Side-chain replacements in a minibinder against a DUF4258 domain-containing protein

The target is a DUF4258 domain-containing protein from Pyrodictiaceae.

Target sequence: MYPPSKASKPLYGSPTTTRLMSGMPVSEKSWRGVHEKLHLLFTNHARVRMGERGITEDDVRQALLDPVQIVYDRAKDVYLILGSNNVAIVLSFRAPLIEVVTVLRRREYEALVQRLSRRRYRIVL

Starting binder sequence: MVTIEASGKLSKRVKRKIKKIQKNIEKNGFDPKEAEAAFILLAIIFGIDKIYYRNKNYTIYIEIA

Here is the predicted structure of the unmutated complex.
């Protein structure tokens, strides 16, 4: 069945893989439905920022459903995602969960990304 | 090359974003761990069941179950 991940190897036995859940997952039940009900973990910090900025959980989900920019911050190992609704989300992967670390309005996102050095960030989208 | 399997049809807009993401991953020299994380994020956001990606240095296979 599905083997564990071997990301550094050219076409491996795909058995291989974090196939994240190959028929043989590492683990988890199904991610089916994740898109519809994204199982997000919100940190206390994120919730405070959401209150301060008037950003709801639905706003966060809408941003994730229609991203217009995605930047990876290598220094903090987080993704910054700007949605078409002008809400930006900072996500961390804490397998198997996705954690919302903070939220930003578009202007704040733009200011933040503008200050990241080219060594620090990677453009994903 | 990226091979994607999804339970539903992906819109043109989503397919275009995926292609742009692949291009950026190759252009920006993501290491295998970074590329894997990016493709997992893609699969979750766009509801993709399986992603296969290969370049000169590594191959990544992701299946969301």
């Amino acid at each position: 069945m599905y083997p564990p991940s071997k990301a550094s190897k050219p076409l491996y036995g795909s058995p291989t893989t974090t196939r994240l859940m190959s028929g043989m997952p590492v683990s988890e039940k199904s991610w089916r439905g994740v898109h519809e009900k994204l199982h997000l973990l919100f940190t206390n910090h994120a919730r405070v920022r959401m209150g301060e900025r008037g950003i709801t959980e639905d706003d966060v989900r809408q941003a994730l459903l229609d991203p217009v920019q995605i930047v990876y911050d290598r220094a903090k190992d987080v993704y910054l995602i700007l949605g078409s609704n002008n809400v930006a989300i900072v996500l961390s992967f804490r397998a198997p969960l996705i954690e919302v670390v903070t939220v930003l309005r578009r202007r704040e996102y733009e200011a933040l990304v503008q200050r990241l050095s080219r060594r620090r960030y990677r453009i994903v989208l | 090359m990226v091979t994607i399997e999804a339970s539903g049809k992906l819109s043109k807009r989503v397919k275009r974003k995926i292609k742009k993401i692949q291009k950026n991953i190759e252009k920006n020299g993501f290491d295998p761990k970074e590329a894997e994380a990016a493709f997992i994020l893609l699969a979750i956001i766009f509801g993709i069941d399986k992603i296969y990606y290969r370049n000169k240095n590594y191959t990544i296979y992701i299946e969301i179950a």

All structures and effects on binding are computed predictions, and none has been tested experimentally.

Step 1 makes three replacements in the binder's second helix: E to N at position 34, I to V at 44 and F to Y at 46. E34 lies against target Y72 and forms a salt bridge with R74, I44 contacts target W31 and I98, and F46 rests on target P67. The variant underperforms the starting design by a wide margin in silico and yields no reliable complex. Losing the charge at 34 may contribute, but the three effects cannot be separated.

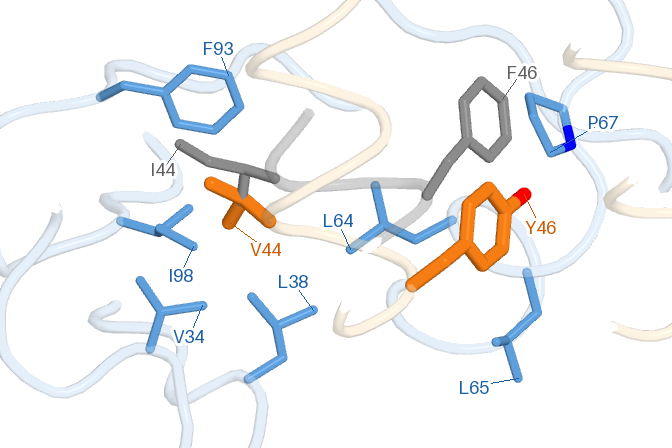
I to V at 44 and F to Y at 46 near target L64, L65, P67, F93 and I98, with old side chains gray, new ones orange and target residues blue. In every panel, a dashed line is a polar contact in that particular model; the text goes by what most predictions agree on, which may be fewer bonds.

Step 2 changes E to Y at position 34, I to M at 44 and R to I at 54. The first two sites have the contacts just described, and R54, in the second strand, touches target L11. This combination underperforms. Y34 reaches target Y72, Y79 and R122 through V124, M44 adds target V34 and L38, and I54 has no lasting contact. The binder moves, giving up the R74 salt bridge and the hold of F30 on target R122 and V124. These losses may outweigh the added contacts.

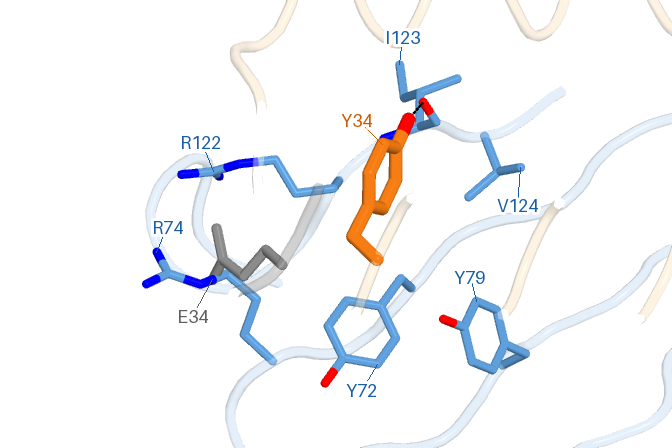
E to Y at 34, with target Y72, R74, Y79 and R122 through V124.

Step 3 replaces F with T at position 30, I with M at 40 and L with A at 41. F30, in the loop between the helices, covers target R122 and V124. In the second helix, I40 touches target F93, and L41 meets Y79, I81 and F93. The result again underperforms the starting design. T30 only grazes target I123, M40 disengages, and A41 loses target I81. Shrinking two hydrophobic side chains probably leaves the interface underfilled, although neither change is isolated.

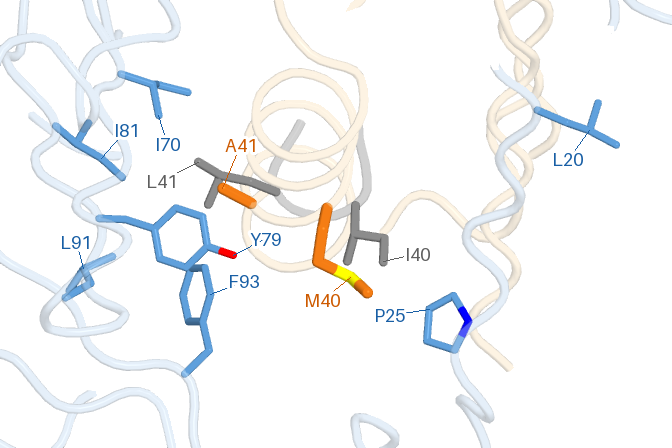
L to A at 41 and I to M at 40, with target Y79, I81, L91 and F93.

Step 4 changes I to T at position 44, removing the isoleucine that contacts target W31 and I98. The variant strongly outperforms the starting design in silico and becomes the parent for further replacements. T44 sits against target F93 instead, and the binder resettles so that R13 and K17, in its first helix, gain contact with target D66 and P67, respectively. A smaller, more polar side chain may let both helices seat better. The similarly sized valine of step 1 came with other changes, so the roles of size and polarity remain unresolved.

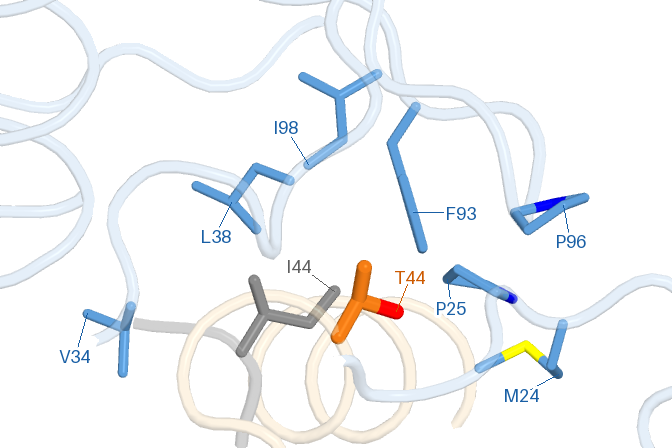
I to T at 44, with target V34, L38, F93, P96 and I98.

Step 5 combines G to M at position 29, Y to R at 61 and I to F at 62. In the parent, loop residue G29 brushes target R122, while in the third strand Y61 brushes target T17 and I62 has no persistent partner. The variant underperforms the parent. None of the new side chains engages the target consistently, and binder E34 gains a salt bridge to target R122 as the complex rearranges. The cost may lie in the binder's own shape, since glycine permits turns that other residues resist.

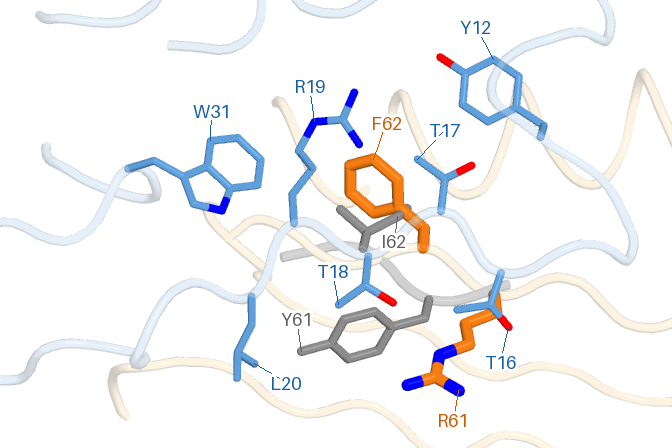
Y to R at 61 and I to F at 62, with target T16 through L20 and W31.

Step 6 changes only Y to E at position 61, where the tyrosine makes marginal contact with target T17. Underperformance is severe. E61 skims target T16 and T17, while binder E34 leaves target Y72 and pairs with R122, and binder N28 loses its backbone hydrogen bond to R122. The local contacts explain little, so the tyrosine may instead support the binder's fold.

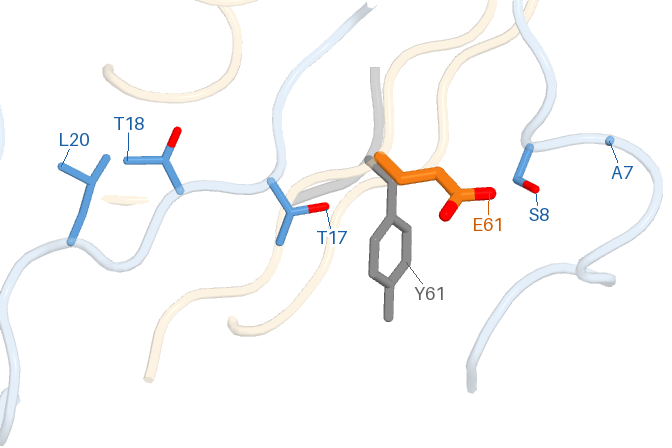
Y to E at 61, with target A7, S8, T17, T18 and L20.

Step 7 replaces I with K at position 62, a strand site with no regular target contact in the parent. This variant underperforms too. The binder changes position and K62 also finds no partner, so the interface offers no direct explanation.

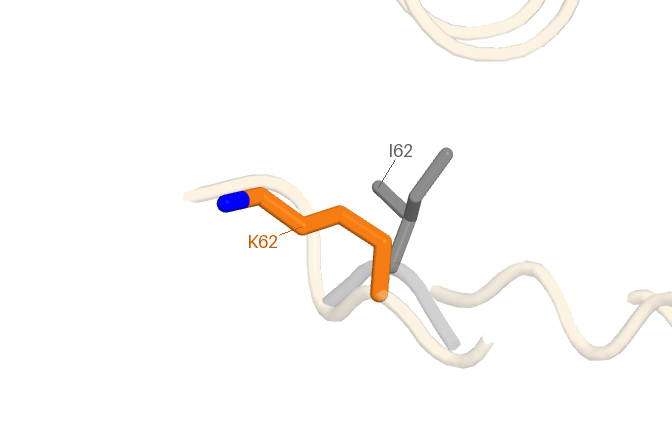
I to K at 62, with the old binder overlaid on the new pose and no target residue close enough to draw.

Step 8 introduces K to W at position 20, P to H at 32 and R to K at 54. K20, in the first helix, lies along target L125, whereas P32 and R54 have no stable contacts in the parent. The design underperforms by a large margin. W20 still touches L125 and the other two sites stay unengaged, but binder E34 trades target Y72 for R122. The bulky, uncharged ring may suit the target's C-terminal residue less well than flexible lysine.

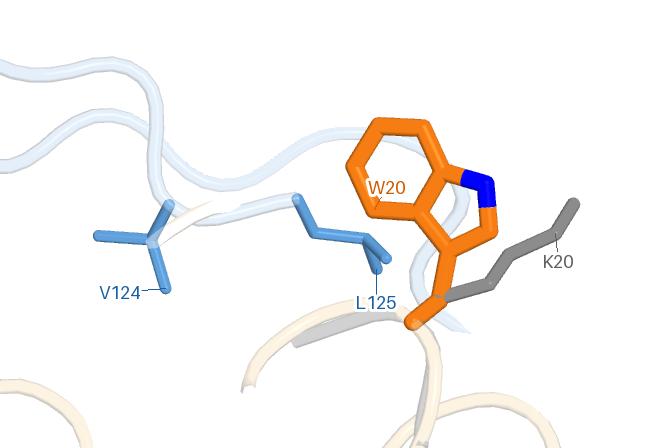
K to W at 20, with target V124 and L125 and the old binder overlaid on the new pose.

Step 9 changes K to M at position 17 in the first helix. The lysine forms a salt bridge with target D66, hydrogen bonds to the P67 backbone and lies against P67 and L125. In silico, the variant heavily underperforms the parent. M17 preserves the nonpolar contacts with P67 and L125 but makes neither polar interaction. Because methionine has a similar reach, the charged amino group is probably what matters.

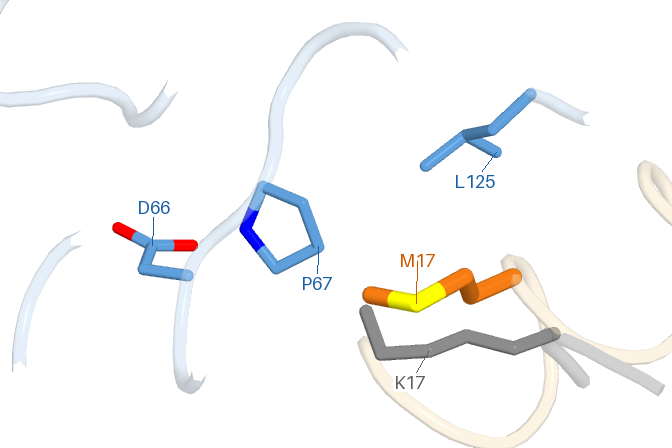
K to M at 17, with target D66, P67 and L125.

Step 10 replaces I with A at position 60, a third-strand residue that does not consistently reach the target. The replacement underperforms. A60 is also unengaged, yet the binder moves. Its F30 and L41 gain target Y72 and L91, respectively, while K17 loses packing against target P67 and L125. The isoleucine may help hold the fold that presents the first helix.

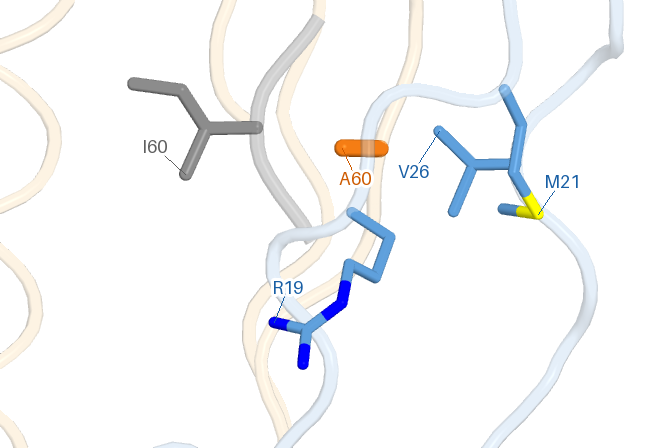
I to A at 60, with target R19, M21 and V26 and the old binder overlaid on the new pose.

Step 11 changes K to Y at position 20, the lysine beside target L125. This single replacement greatly underperforms the parent. Y20 retains the L125 contact, but binder E34 again leaves target Y72 and pairs with R122. Together with step 8, this suggests that an aromatic ring is a poor substitute here, perhaps because it lacks lysine's charge or flexibility.

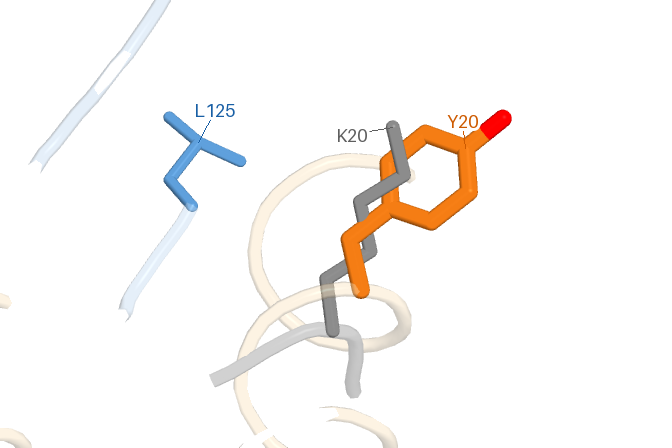
K to Y at 20, with target L125.

Step 12 makes E to Y at position 34, K to R at 56 and Y to T at 61. E34 contacts target Y72 and pairs with R74, loop residue K56 has no regular partner, and Y61 lightly touches target T17. The variant underperforms substantially, and its placement on the target is uncertain. Removal of the acid at 34 or the ring at 61 would each fit earlier results, but neither can be singled out.

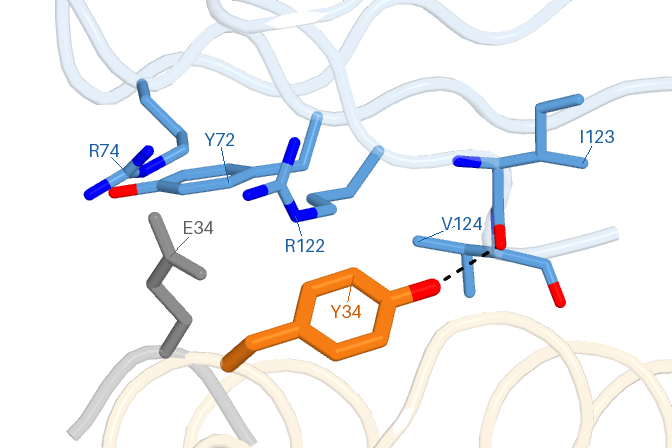
E to Y at 34, with target Y72, R74 and R122 through V124.

Step 13 changes N to F at position 24, L to V at 41 and Y to S at 58. N24, in the first helix, lies against target I123 and V124 and hydrogen bonds to the V124 backbone. L41 contacts target Y79, F93 and I98, and loop residue Y58 has no lasting contact. The outcome is marked underperformance, with no dependable bound structure. Phenylalanine cannot supply the side-chain hydrogen bonds of asparagine, and valine has less reach than leucine, so either could contribute.

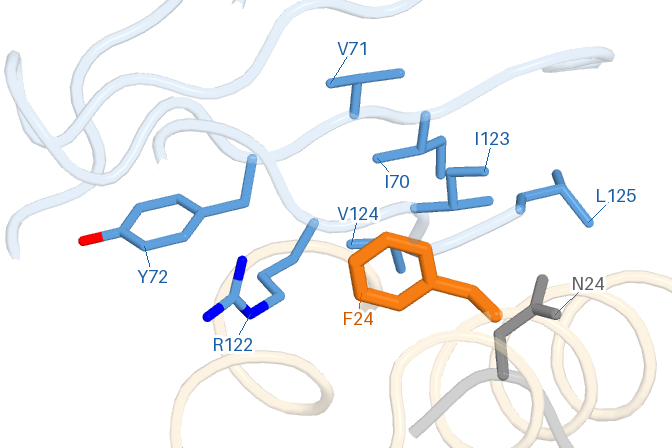
N to F at 24, with target Y72 and R122 through L125 and the variant overlaid on the earlier design's pose.

Step 14 combines P to N at position 32, F to Y at 46 and K to S at 50. Of these residues, only F46 engages the target consistently, at P67. The combination underperforms the parent. Y46 contacts target L65 instead, N32 and S50 stay unengaged, and binder R13 and E34 lose packing against target D66 and R74, respectively. The added hydroxyl may displace the ring from P67, though the other replacements could also be responsible.

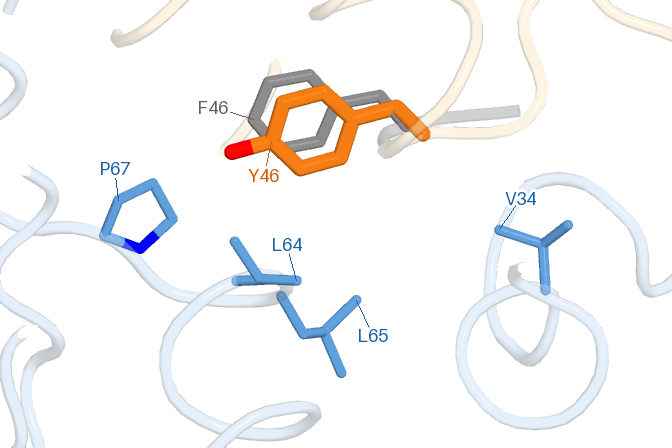
F to Y at 46, with target V34, L64, L65 and P67.

Step 15 replaces F with T at position 46, removing the ring that rests on target P67. The variant underperforms sharply in silico. T46 makes no sustained contact, binder N28 loses its hydrogen bonds to target R122 and I123, and binder E34 exchanges target Y72 for R122. Aromatic rings stack well against proline, and this pairing probably helps orient the whole binder.

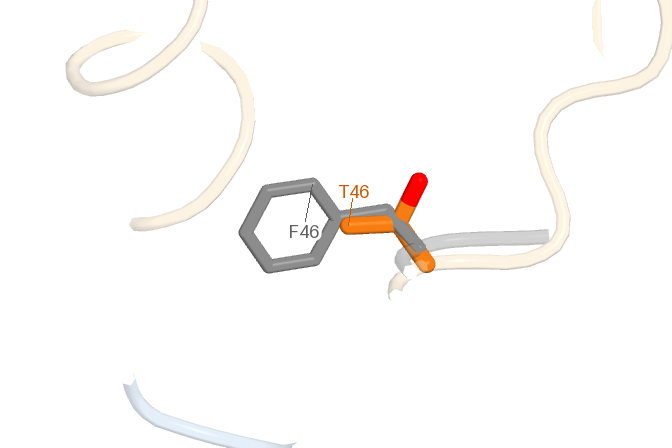
F to T at 46, with the old binder overlaid on the new pose and no target residue close enough to draw.

Step 16 changes E to D at positions 34 and 36, and Y to R at 61. E34 bridges to target R74 beside Y72, E36 has no steady partner in the parent, and Y61 grazes target T17. The design underperforms by far and gives no trustworthy complex. Aspartate keeps the charge but may be too short to reach R74, although the loss of Y61 is an equally plausible cause.

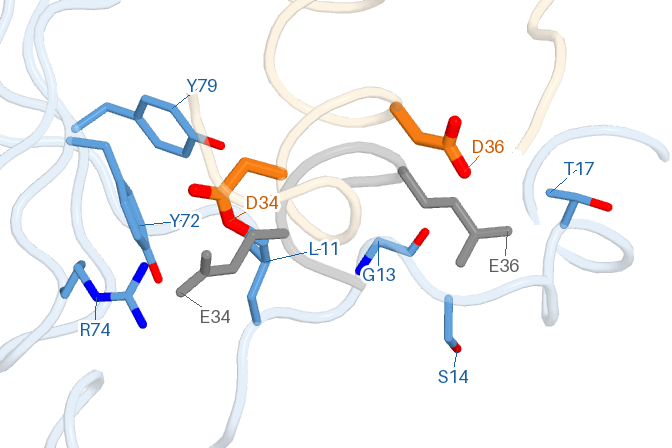
E to D at 34 and 36, with target T17, Y72, R74 and Y79.

Step 17 replaces K with I at position 56, a loop site without a regular target contact. The variant underperforms the parent considerably. The binder sits differently, but I56 has no consistent partner either, and the contacts do not account for the result.

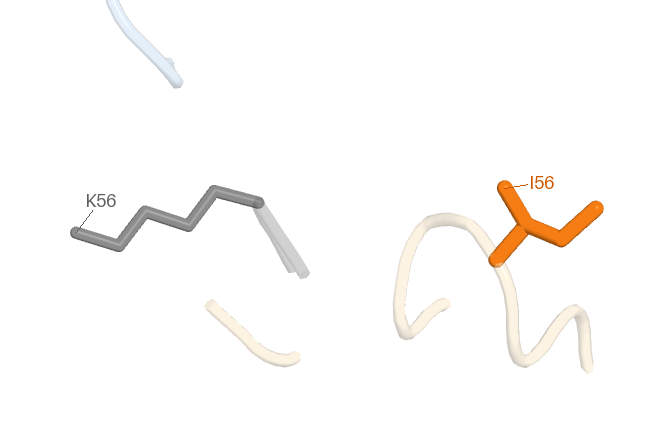
K to I at 56, with the old binder overlaid on the new pose and no target residue close enough to draw.

Step 18 makes N to E at position 28, I to S at 40 and I to L at 45. N28, at the end of the first helix, hydrogen bonds with target R122 and I123. In the second helix, I40 contacts target F93, and I45 only skims target L64, L65, I81 and I98. This variant outperforms the parent in silico and is carried forward. E28 keeps both hydrogen bonds, lies against R122 and I123, and adds a salt bridge to target R118. S40 still touches F93 and L45 settles against L64, while some packing at target D66, P67 and R74 is lost. An acid plausibly suits this arginine-rich segment, but the gain belongs to the three replacements together.

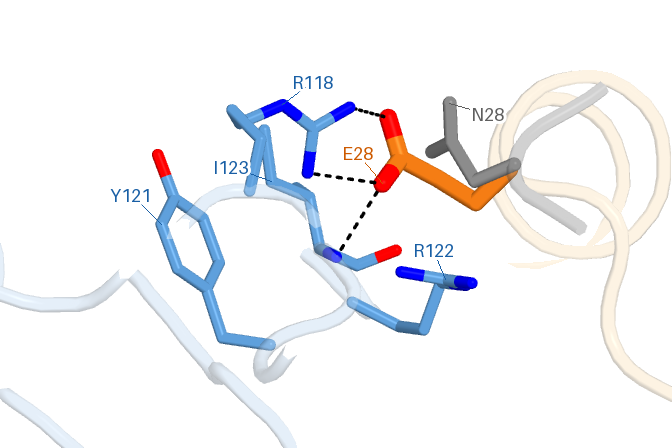
N to E at 28, with target R118, Y121, R122 and I123.

The best design is the product of step 18, carrying E28, S40, T44 and L45. It far outperforms the starting design in silico, and its interface is predicted with confidence.

Final binder sequence: MVTIEASGKLSKRVKRKIKKIQKNIEKEGFDPKEAEAAFSLLATLFGIDKIYYRNKNYTIYIEIA

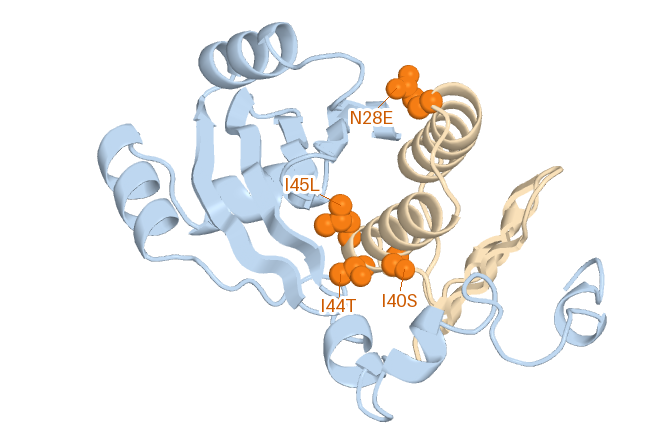
The whole final complex, with the target pale blue, the binder pale orange and side chains that differ from the start as orange spheres.

For this target, the predictions favor a binder whose first helix spans the D66 loop and the C-terminal strand. Binder R13 and K17 supply positive charge to target D66, with the clearest evidence for lysine at 17. Binder K20, I21, N24, E28 and F30 follow target R122 through L125, combining nonpolar contact with hydrogen bonds to the backbone, and E28 also pairs with target R118. On the second helix, the models favor phenylalanine at 46 against target P67, leucine at 41 against Y79 and F93, and small threonine at 44 beside F93. Glutamate at 34, against target Y72 and R74, is supported only by combined replacements, as are S40 and L45.

The predictions disfavor removing the charge at 17, placing an aromatic ring at 20 or shrinking the ring at 46 to threonine. Extra contacts do not ensure improvement, since the salt bridge from binder E34 to target R122 appears only in variants that underperform. Binder K56, I60, Y61 and I62 are also best retained, because replacing each alone lowers predicted performance even though they have little or no contact with the target.